# Minibinder design review: bacterial 4-oxalocrotonate tautomerase

Target sequence: MPMIQVWMRSGKDKAYRAAVSESIHQAMMSVMNLPEDDYFQVTHELEKEENYIFDPNYFGMPRSPDFLMIRLSFNARPAAVKQRLFETIADNLVKSPGLRREDLGMSIIETNFENWWAHGRRVDKETGTDARMSGGD

Starting binder: VPPASFEDLSPPEVAERYERLAENVLSNERKHPEDYGPPGQEPLRRAYVEAAREYARLHRAGAGASEIRRALARFRRRYFRYLG

Predicted complex (target, then binder):
């Protein structure tokens, strides 16, 4: 049940945004063992420069206007899995849509069952579902 | 961008996706057993794989809507128990 946010400068076409979204989702499926329909992403396009601020020369690592910020929110996973997730997302984005590795900033926020609200109610920690999803066993 | 195919998938296409999911879970276990198979997780992982495969099987068999709905509920229960 991950939630993913992506921030970018506006002006990319639909195909570029689809490539970004799919590259992240492919990494989530392959590394995190997610089903293909567990797909929850919000893309934020920022038109005004003052609304999307990053250091273009961060300690000698240049960033271009294509700099992409990604936040991933999900329940805790082992550190090695999270590291592999970062590497896989980066590799996928380099291939499609062709992002430079330096133009990628990512962070993970780990959470717990009690911090989620889904399907009009909170997630049941003991079943991991809401009552409607559990009722058909 | 939501995948347009989620609402338009044929039963064989749904089955293929859930078969790939099951294979991916087992592949990750083989490649990284310490990361994907900690103590206490093997029954949950197996149940998740089995539920994915059963959901795929029912689609390939042309199961009715009620049986598919119940199989989806079982899969999602196993998903949350395993992945959280």
């Amino acid at each position: 049940m991950p939630m993913i946010q992506v921030w970018m400068r506006s002006g990319k076409d639909k195909a570029y945004r689809a490539a970004v979204s799919e590259s992240i989702h492919q990494a989530m499926m392959s590394v995190m063992n997610l089903p293909e329909d567990d797909y929850f992403q919000v893309t934020h396009e920022l038109e005004k420069e003052e609304n999307y601020i990053f250091d273009p020369n961060y300690f000698g690592m240049p960033r271009s206007p294509d700099f992409l910020m990604i936040r991933l929110s999900f329940n805790a996973r082992p550190a090695a899995v999270k590291q592999r997730l970062f590497e896989t997302i980066a590799d996928n984005l380099v291939k499609s849509p062709g992002l430079r590795r330096e133009d990628l900033g990512m962070s993970i926020i780990e959470t717990n069952f009690e911090n989620w609200w889904a399907h009009g109610r909170r997630v049941d920690k003991e079943t991991g579902t809401d009552a409607r999803m559990s009722g058909g066993d | 961008v939501p995948p347009a195919s989620f609402e338009d998938l044929s039963p064989p296409e749904v089955a293929e996706r859930y078969e790939r999911l099951a294979e991916n879970v087992l592949s990750n276990e083989r490649k990284h057993p310490e990361d994907y198979g900690p103590p206490g997780q093997e029954p949950l992982r197996r149940a998740y794989v089995e539920a994915a495969r059963e959901y795929a099987r029912l689609h390939r068999a042309g199961a009715g809507a009620s049986e598919i709905r119940r199989a989806l509920a079982r899969f999602r229960r196993r998903y949350f128990r395993y992945l959280g």

Every structure and binding outcome here is predicted from a modeled interface, not measured.

## Mutant 1

Asp35Glu with Phe80Met leaves predicted affinity about level, so the starting binder remains the parent sequence. Binder loop residue 35 keeps its salt bridge to target Arg84 and gains contact with Ala80. In helix 3, Met80 still touches target Met1 but trades Gly128 and Thr129 for Phe113.

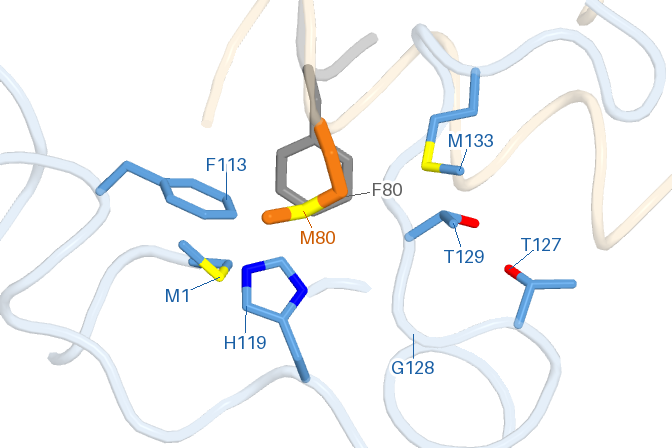
Phe80Met, with the old side chain gray, the new one orange, and target residues including Met1 and Phe113 blue. The close-ups each come from a single predicted structure, whose polar contacts are dashed; the text counts only contacts that most of the models share.

## Mutant 2

With Gln41Leu and Tyr79Lys, predicted affinity rises, and both replacements are carried forward. In helix 2, Leu41 rests against target Arg77, whereas glutamine had no steady partner. In helix 3, Lys79 gives up a hydrogen bond to target Met1 but turns another, to Asp38, into a salt bridge. Added packing, charge pairing or both may account for the gain.

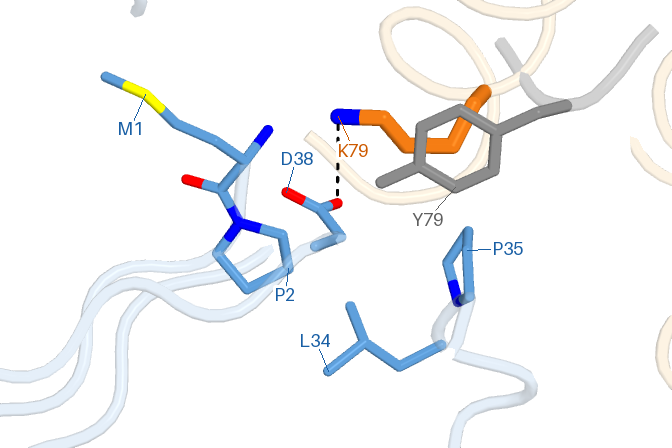
Tyr79Lys beside target Met1, Pro35 and Asp38.

## Mutant 3

Leu21Val, Leu41Gly, Tyr82Phe and Leu83Ser are predicted to destabilize the complex and are discarded. Val21 still meets target Pro35, but Gly41 loses target Arg77, Phe82 lacks the hydroxyl that bonded target Asn33, and Ser83 leaves target Met32 and Leu34. Reduced nonpolar packing is a likely cost.

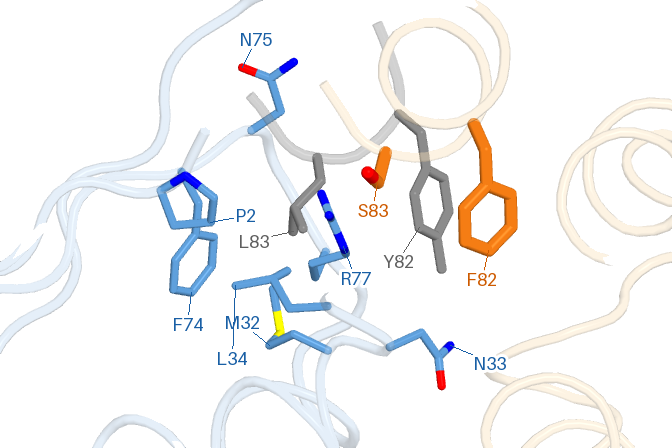
Leu83Ser and Tyr82Phe near target Met32, Asn33, Leu34 and Arg77.

## Mutant 4

Pro3Phe, Glu29Asp, Phe80Met and Arg81Ala are predicted to stabilize the complex, and all join the parent sequence. In the N-terminal loop, Phe3 reaches target Ser21, His25, Tyr39 and Gln41, where the parent's proline had no steady contact. Met80 exchanges target Phe113 for Val123 while keeping Trp116 and Ala118. Ala81 moves from target Phe113 to Lys125 and Glu126, and Asp29 has no partner. The new aromatic packing may help, but no replacement is isolated.

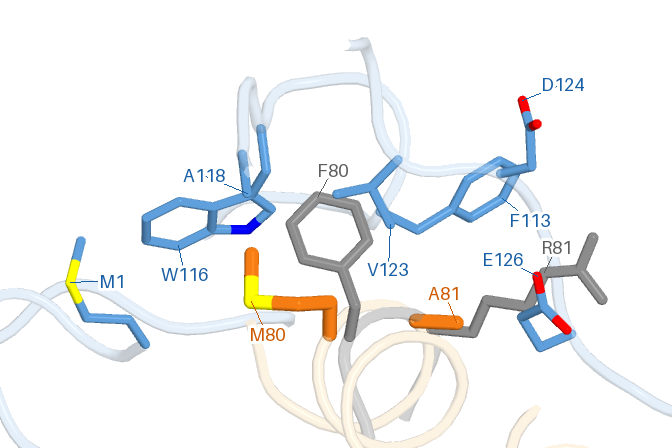
Phe80Met and Arg81Ala with target Phe113, Trp116, Val123 and Glu126.

## Mutant 5

The mutant carrying Arg20Asn, Glu50Lys, Arg78Trp and Tyr82Phe is predicted to bind more weakly and is dropped. Phe82 keeps target Arg77 but again forfeits the Asn33 hydrogen bond, a plausible contributor. Trp78 loses arginine's contact with target Glu126, while binder positions 20 and 50 give up only marginal contacts.

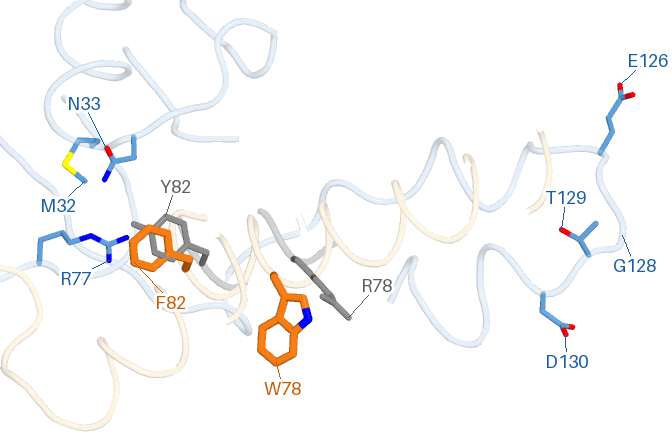
Tyr82Phe and Arg78Trp with target Asn33, Arg77 and Glu126.

## Mutant 6

Phe6Asp, Asp35Glu, Tyr36Phe and Pro43Arg raise predicted affinity and become part of the parent sequence. Glu35 adds target Ala80, and elsewhere binder Arg20 pairs with target Glu36 and binder Asn28 bonds to target Arg84. Yet Asp6 trades packing for a like charge near target Asp37, Phe36 loses the hydrogen bond to target Val31, and Arg43 leaves target Thr127. The contacts do not clearly explain the gain.

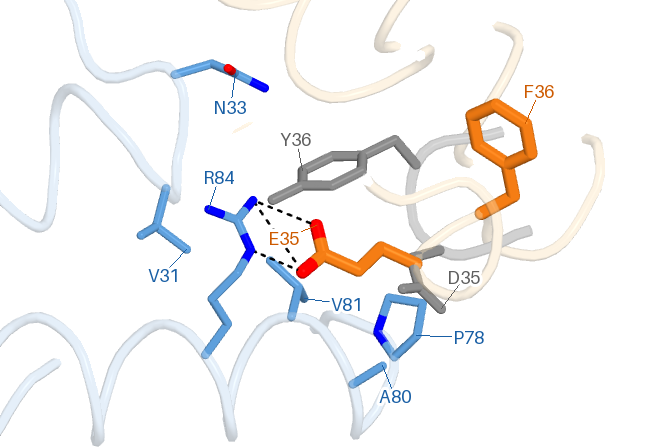
Asp35Glu and Tyr36Phe near target Val31, Ala80, Val81 and Arg84.

## Mutant 7

With His32Arg, Glu35Asp, Leu41Gln and Leu83Asn, predicted affinity falls sharply, and the parent sequence stands. In the binder's loop, Arg32 puts a positive charge beside target Arg84, where histidine made a hydrogen bond. Gln41 and Asn83 surrender the leucines' packing, and Asp35 no longer reaches target Ala80. Repulsion and lost burial probably combine.

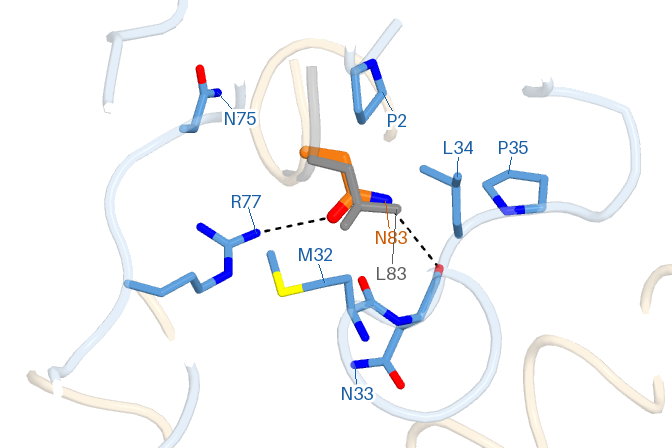
Leu83Asn among target Met32, Leu34, Asn75 and Arg77.

## Mutant 8

Phe3Pro and Leu83Arg lower predicted affinity, and neither is kept. Pro3 loses target His25 and Tyr39. Arg83 bonds to the backbone of target Met32 but abandons leucine's packing and approaches target Arg77, so a positive charge seems poorly suited here.

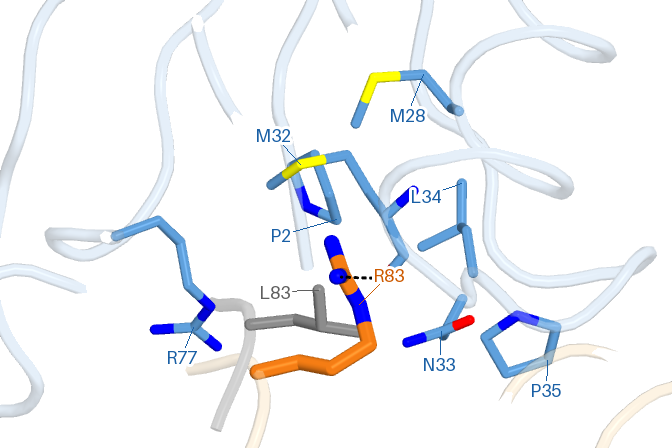
Leu83Arg beside target Met32, Leu34 and Arg77.

## Mutant 9

Combining Leu41Ala, Ala47Ser, Arg78Leu and Met80Arg gives weaker predicted binding, so the parent sequence is retained. Ala41 falls short of target Arg77 and Pro78. Arg80 bonds to the backbone of target Asp124 but loses Asn75, Trp116 and Ala118. Binder Ser47 and Leu78 make no lasting contact. Lost packing may be responsible, although the binder also shifts.

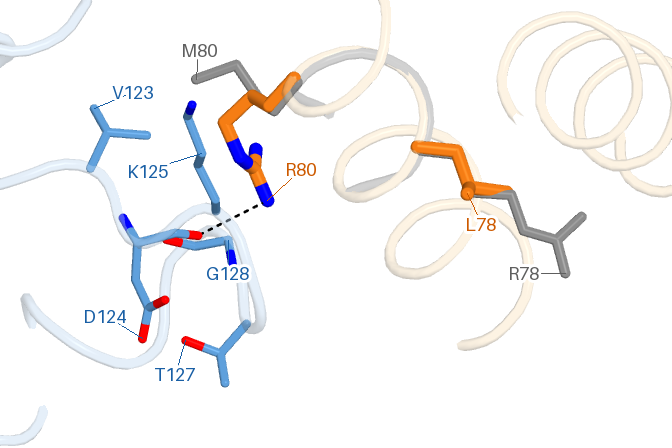
Met80Arg and Arg78Leu near target Val123 and Asp124, with the old binder overlaid on the new pose.

## Mutant 10

Phe36Met with Leu83Tyr is predicted to destabilize the complex greatly and is set aside. Binder position 36 only grazes target Pro78 either way. Tyr83 keeps leucine's packing and adds hydrogen bonds to the target backbone, but binder Met80 loses target Asn75 and Trp116, and binder Asn24 loses target Ser30. The larger ring may gain its contacts at other residues' expense.

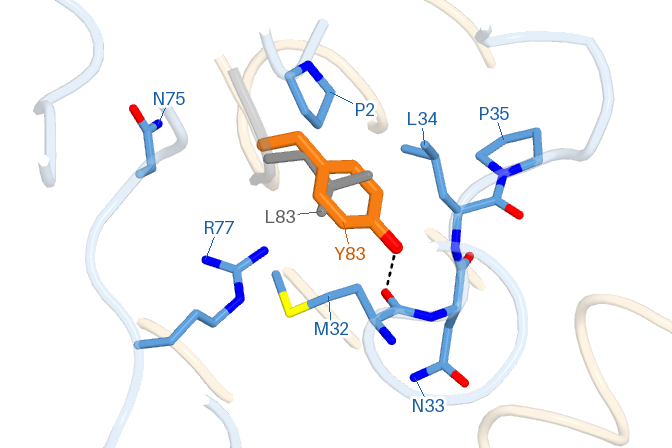
Leu83Tyr among target Pro2, Met32, Asn33 and Leu34.

## Mutant 11

Glu35Ser, Arg74Lys, Lys79Asn and Leu83Ala bring a steep fall in predicted affinity and are rejected. Ser35 loses the salt bridge to target Arg84, and Asn79 reduces the one with target Asp38 to a hydrogen bond. Ala83 touches target Pro2 instead of Met32 and Leu34. These changes probably matter more than binder position 74, which was already peripheral.

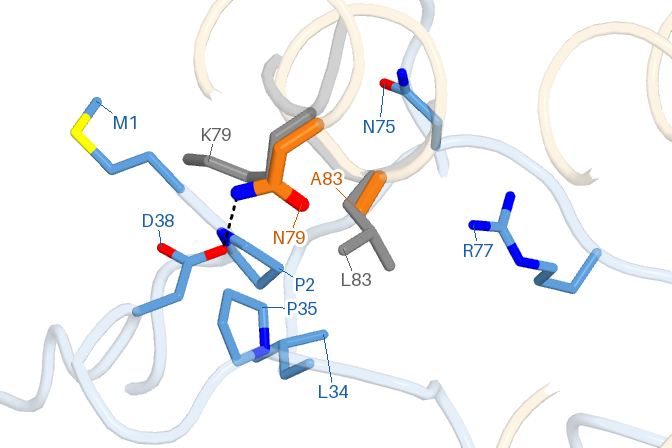
Leu83Ala and Lys79Asn with target Pro2, Leu34 and Asp38.

## Mutant 12

Met80Trp and Gly84Pro leave predicted affinity essentially unchanged and are not adopted. The binder repositions, and Trp80 keeps target Ala118 while trading its other partners for Met1 and His119. The C-terminal Pro84 meets target Asn75, Phe113 and Trp116, perhaps making up for what methionine supplied.

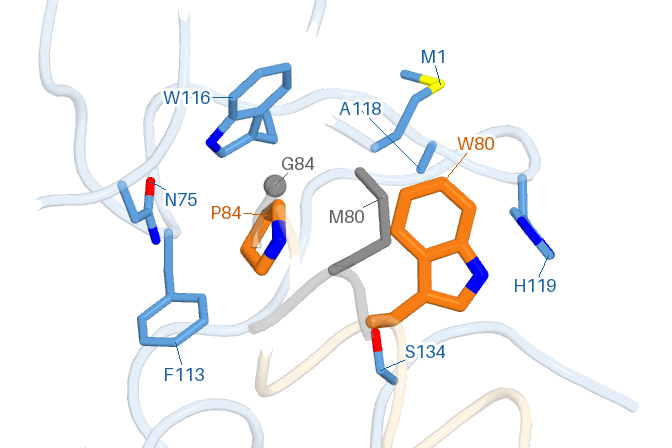
Met80Trp and Gly84Pro with target Asn75, Phe113, Trp116 and His119.

## Mutant 13

With Glu35Asp, Leu41Thr, Lys79His and Met80Phe, the mutant is predicted to bind far more weakly and is discarded. Thr41 loses target Arg77 and Pro78, and His79 offers target Asp38 a hydrogen bond in place of a salt bridge. Phe80 touches only target Phe113, and Asp35 loses target Ala80. Several modest losses may be adding up.

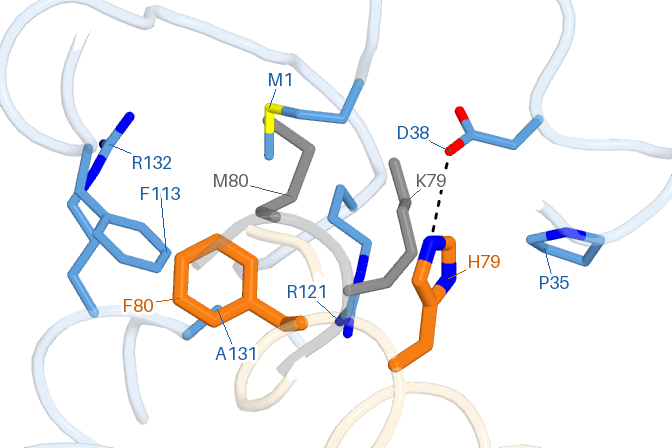
Met80Phe and Lys79His near target Pro35, Asp38 and Phe113.

## Mutant 14

Phe3Trp, Met80Leu, Tyr82Ser and Gly84Trp cut predicted affinity sharply, and none is retained. Trp3 keeps target Tyr39 but leaves His25, Leu80 merely brushes target Phe113, and Ser82 loses its bonds to target Asn33 and Arg77. In the shifted pose, Trp84 lies against target Met1, Asn75 and Phe113, apparently without compensating.

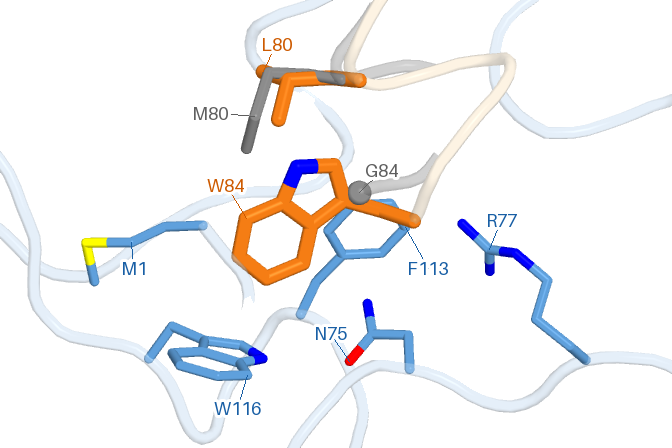
Gly84Trp and Met80Leu near target Met1, Asn75 and Phe113, with the old binder overlaid on the new pose.

## Mutant 15

His32Leu and Leu41Val are predicted to destabilize the complex severely, leaving the parent sequence in place. No reliable binding arrangement emerges, so the new contacts are unknown. Leucine cannot reproduce histidine's hydrogen bond to target Arg84, and valine may be too short for target Arg77 and Pro78.

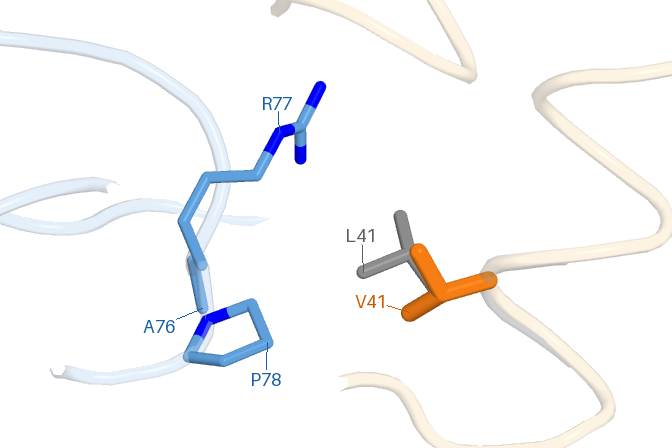
Leu41Val near target Ala76, Arg77 and Pro78, with the mutant overlaid on the parent's pose.

## Mutant 16

After Glu23Asp, Val25Leu, Arg76Tyr and Lys79Glu, predicted affinity falls steeply, and the set is dropped. Glu79 faces target Asp38 with a like charge instead of a salt bridge, the likeliest cause. Leu25 stays on target Asn33, Tyr76 picks up target Arg122, and binder position 23 remains without a partner.

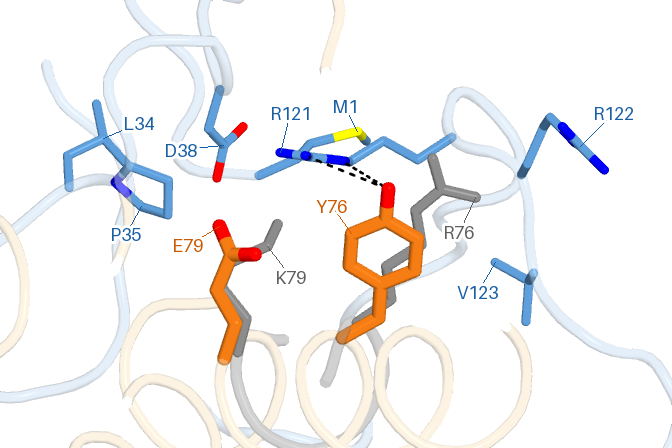
Lys79Glu and Arg76Tyr with target Pro35, Asp38 and Arg122.

## Mutant 17

The Glu35Ile and Arg76Gln mutant is predicted to bind much more weakly and is not kept. Ile35 retains target Ala80 but loses Val81 and the Arg84 salt bridge. Binder position 76 only skims target His119 before and after, which points to the missing carboxylate as the main cost.

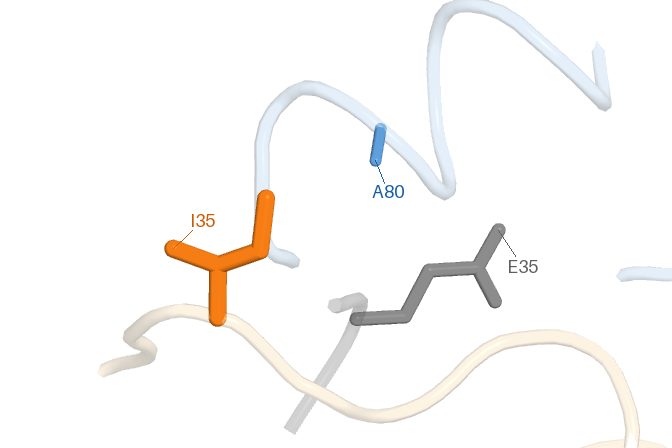
Glu35Ile beside target Ala80, with the old binder overlaid on the new pose.

## Mutant 18

Val25His, Glu35Asn, Arg74Ser and Leu83Tyr greatly reduce predicted affinity and are discarded. Asn35 holds target Arg84 by a hydrogen bond alone, His25 stays on target Asn33, and Ser74 loses only faint contacts. Tyr83 again adds bonds to the target backbone while binder Asn24 loses its own, here to target Met29, Ser30 and Asn33. Lost charge pairing and a disturbed polar network may both contribute.

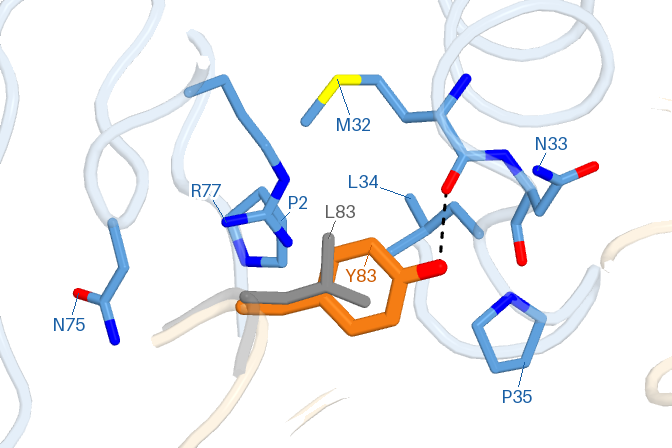
Leu83Tyr with target Pro2, Met32, Asn33, Leu34 and Pro35.

## What the predictions favor

The best design is mutant 6, predicted to bind far more tightly than the starting binder. It carries Pro3Phe, Phe6Asp, Glu29Asp, Asp35Glu, Tyr36Phe, Gln41Leu, Pro43Arg, Tyr79Lys, Phe80Met and Arg81Ala.

Final sequence: VPFASDEDLSPPEVAERYERLAENVLSNDRKHPEEFGPPGLERLRRAYVEAAREYARLHRAGAGASEIRRALARFRRRKMAYLG

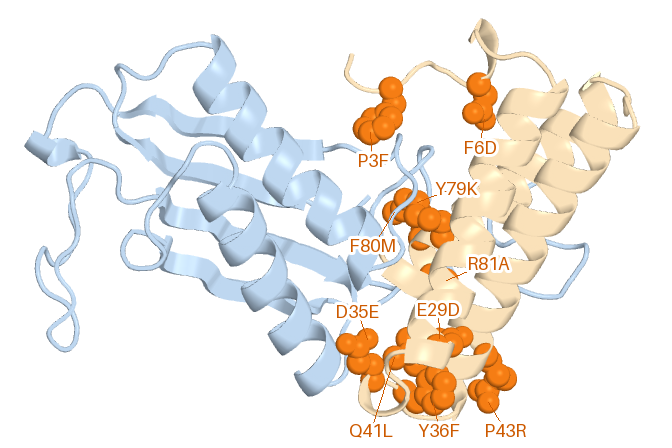
The final complex, with the target pale blue, the binder pale orange and side chains that differ from the start as orange spheres.

Every mutant combines replacements, so preferences at single positions are inferred. The predictions favor two charge pairs: an acid at binder position 35 for target Arg84, and lysine at 79 for target Asp38. They also favor leucine at 41 against target Arg77 and Pro78, and leucine at 83 against target Met32 and Leu34. Every mutant that replaces either leucine loses predicted affinity.

Binder Tyr82, Asn24 and Asn28 supply hydrogen bonds around target Asn33, and binder His32 supplies one to target Arg84. Phenylalanine at 3 appears to suit target His25 and Tyr39. Methionine at 80 fits target Trp116, Ala118 and Val123, although tryptophan is tolerated alongside binder Pro84.

The predictions argue against a neutral residue at binder position 35, like charges facing target Asp38, Arg77 or Arg84, and removal of the binder's Tyr82 hydroxyl. They also disfavor smaller or polar side chains at 41 and 83, including tyrosine at 83 despite its extra contacts.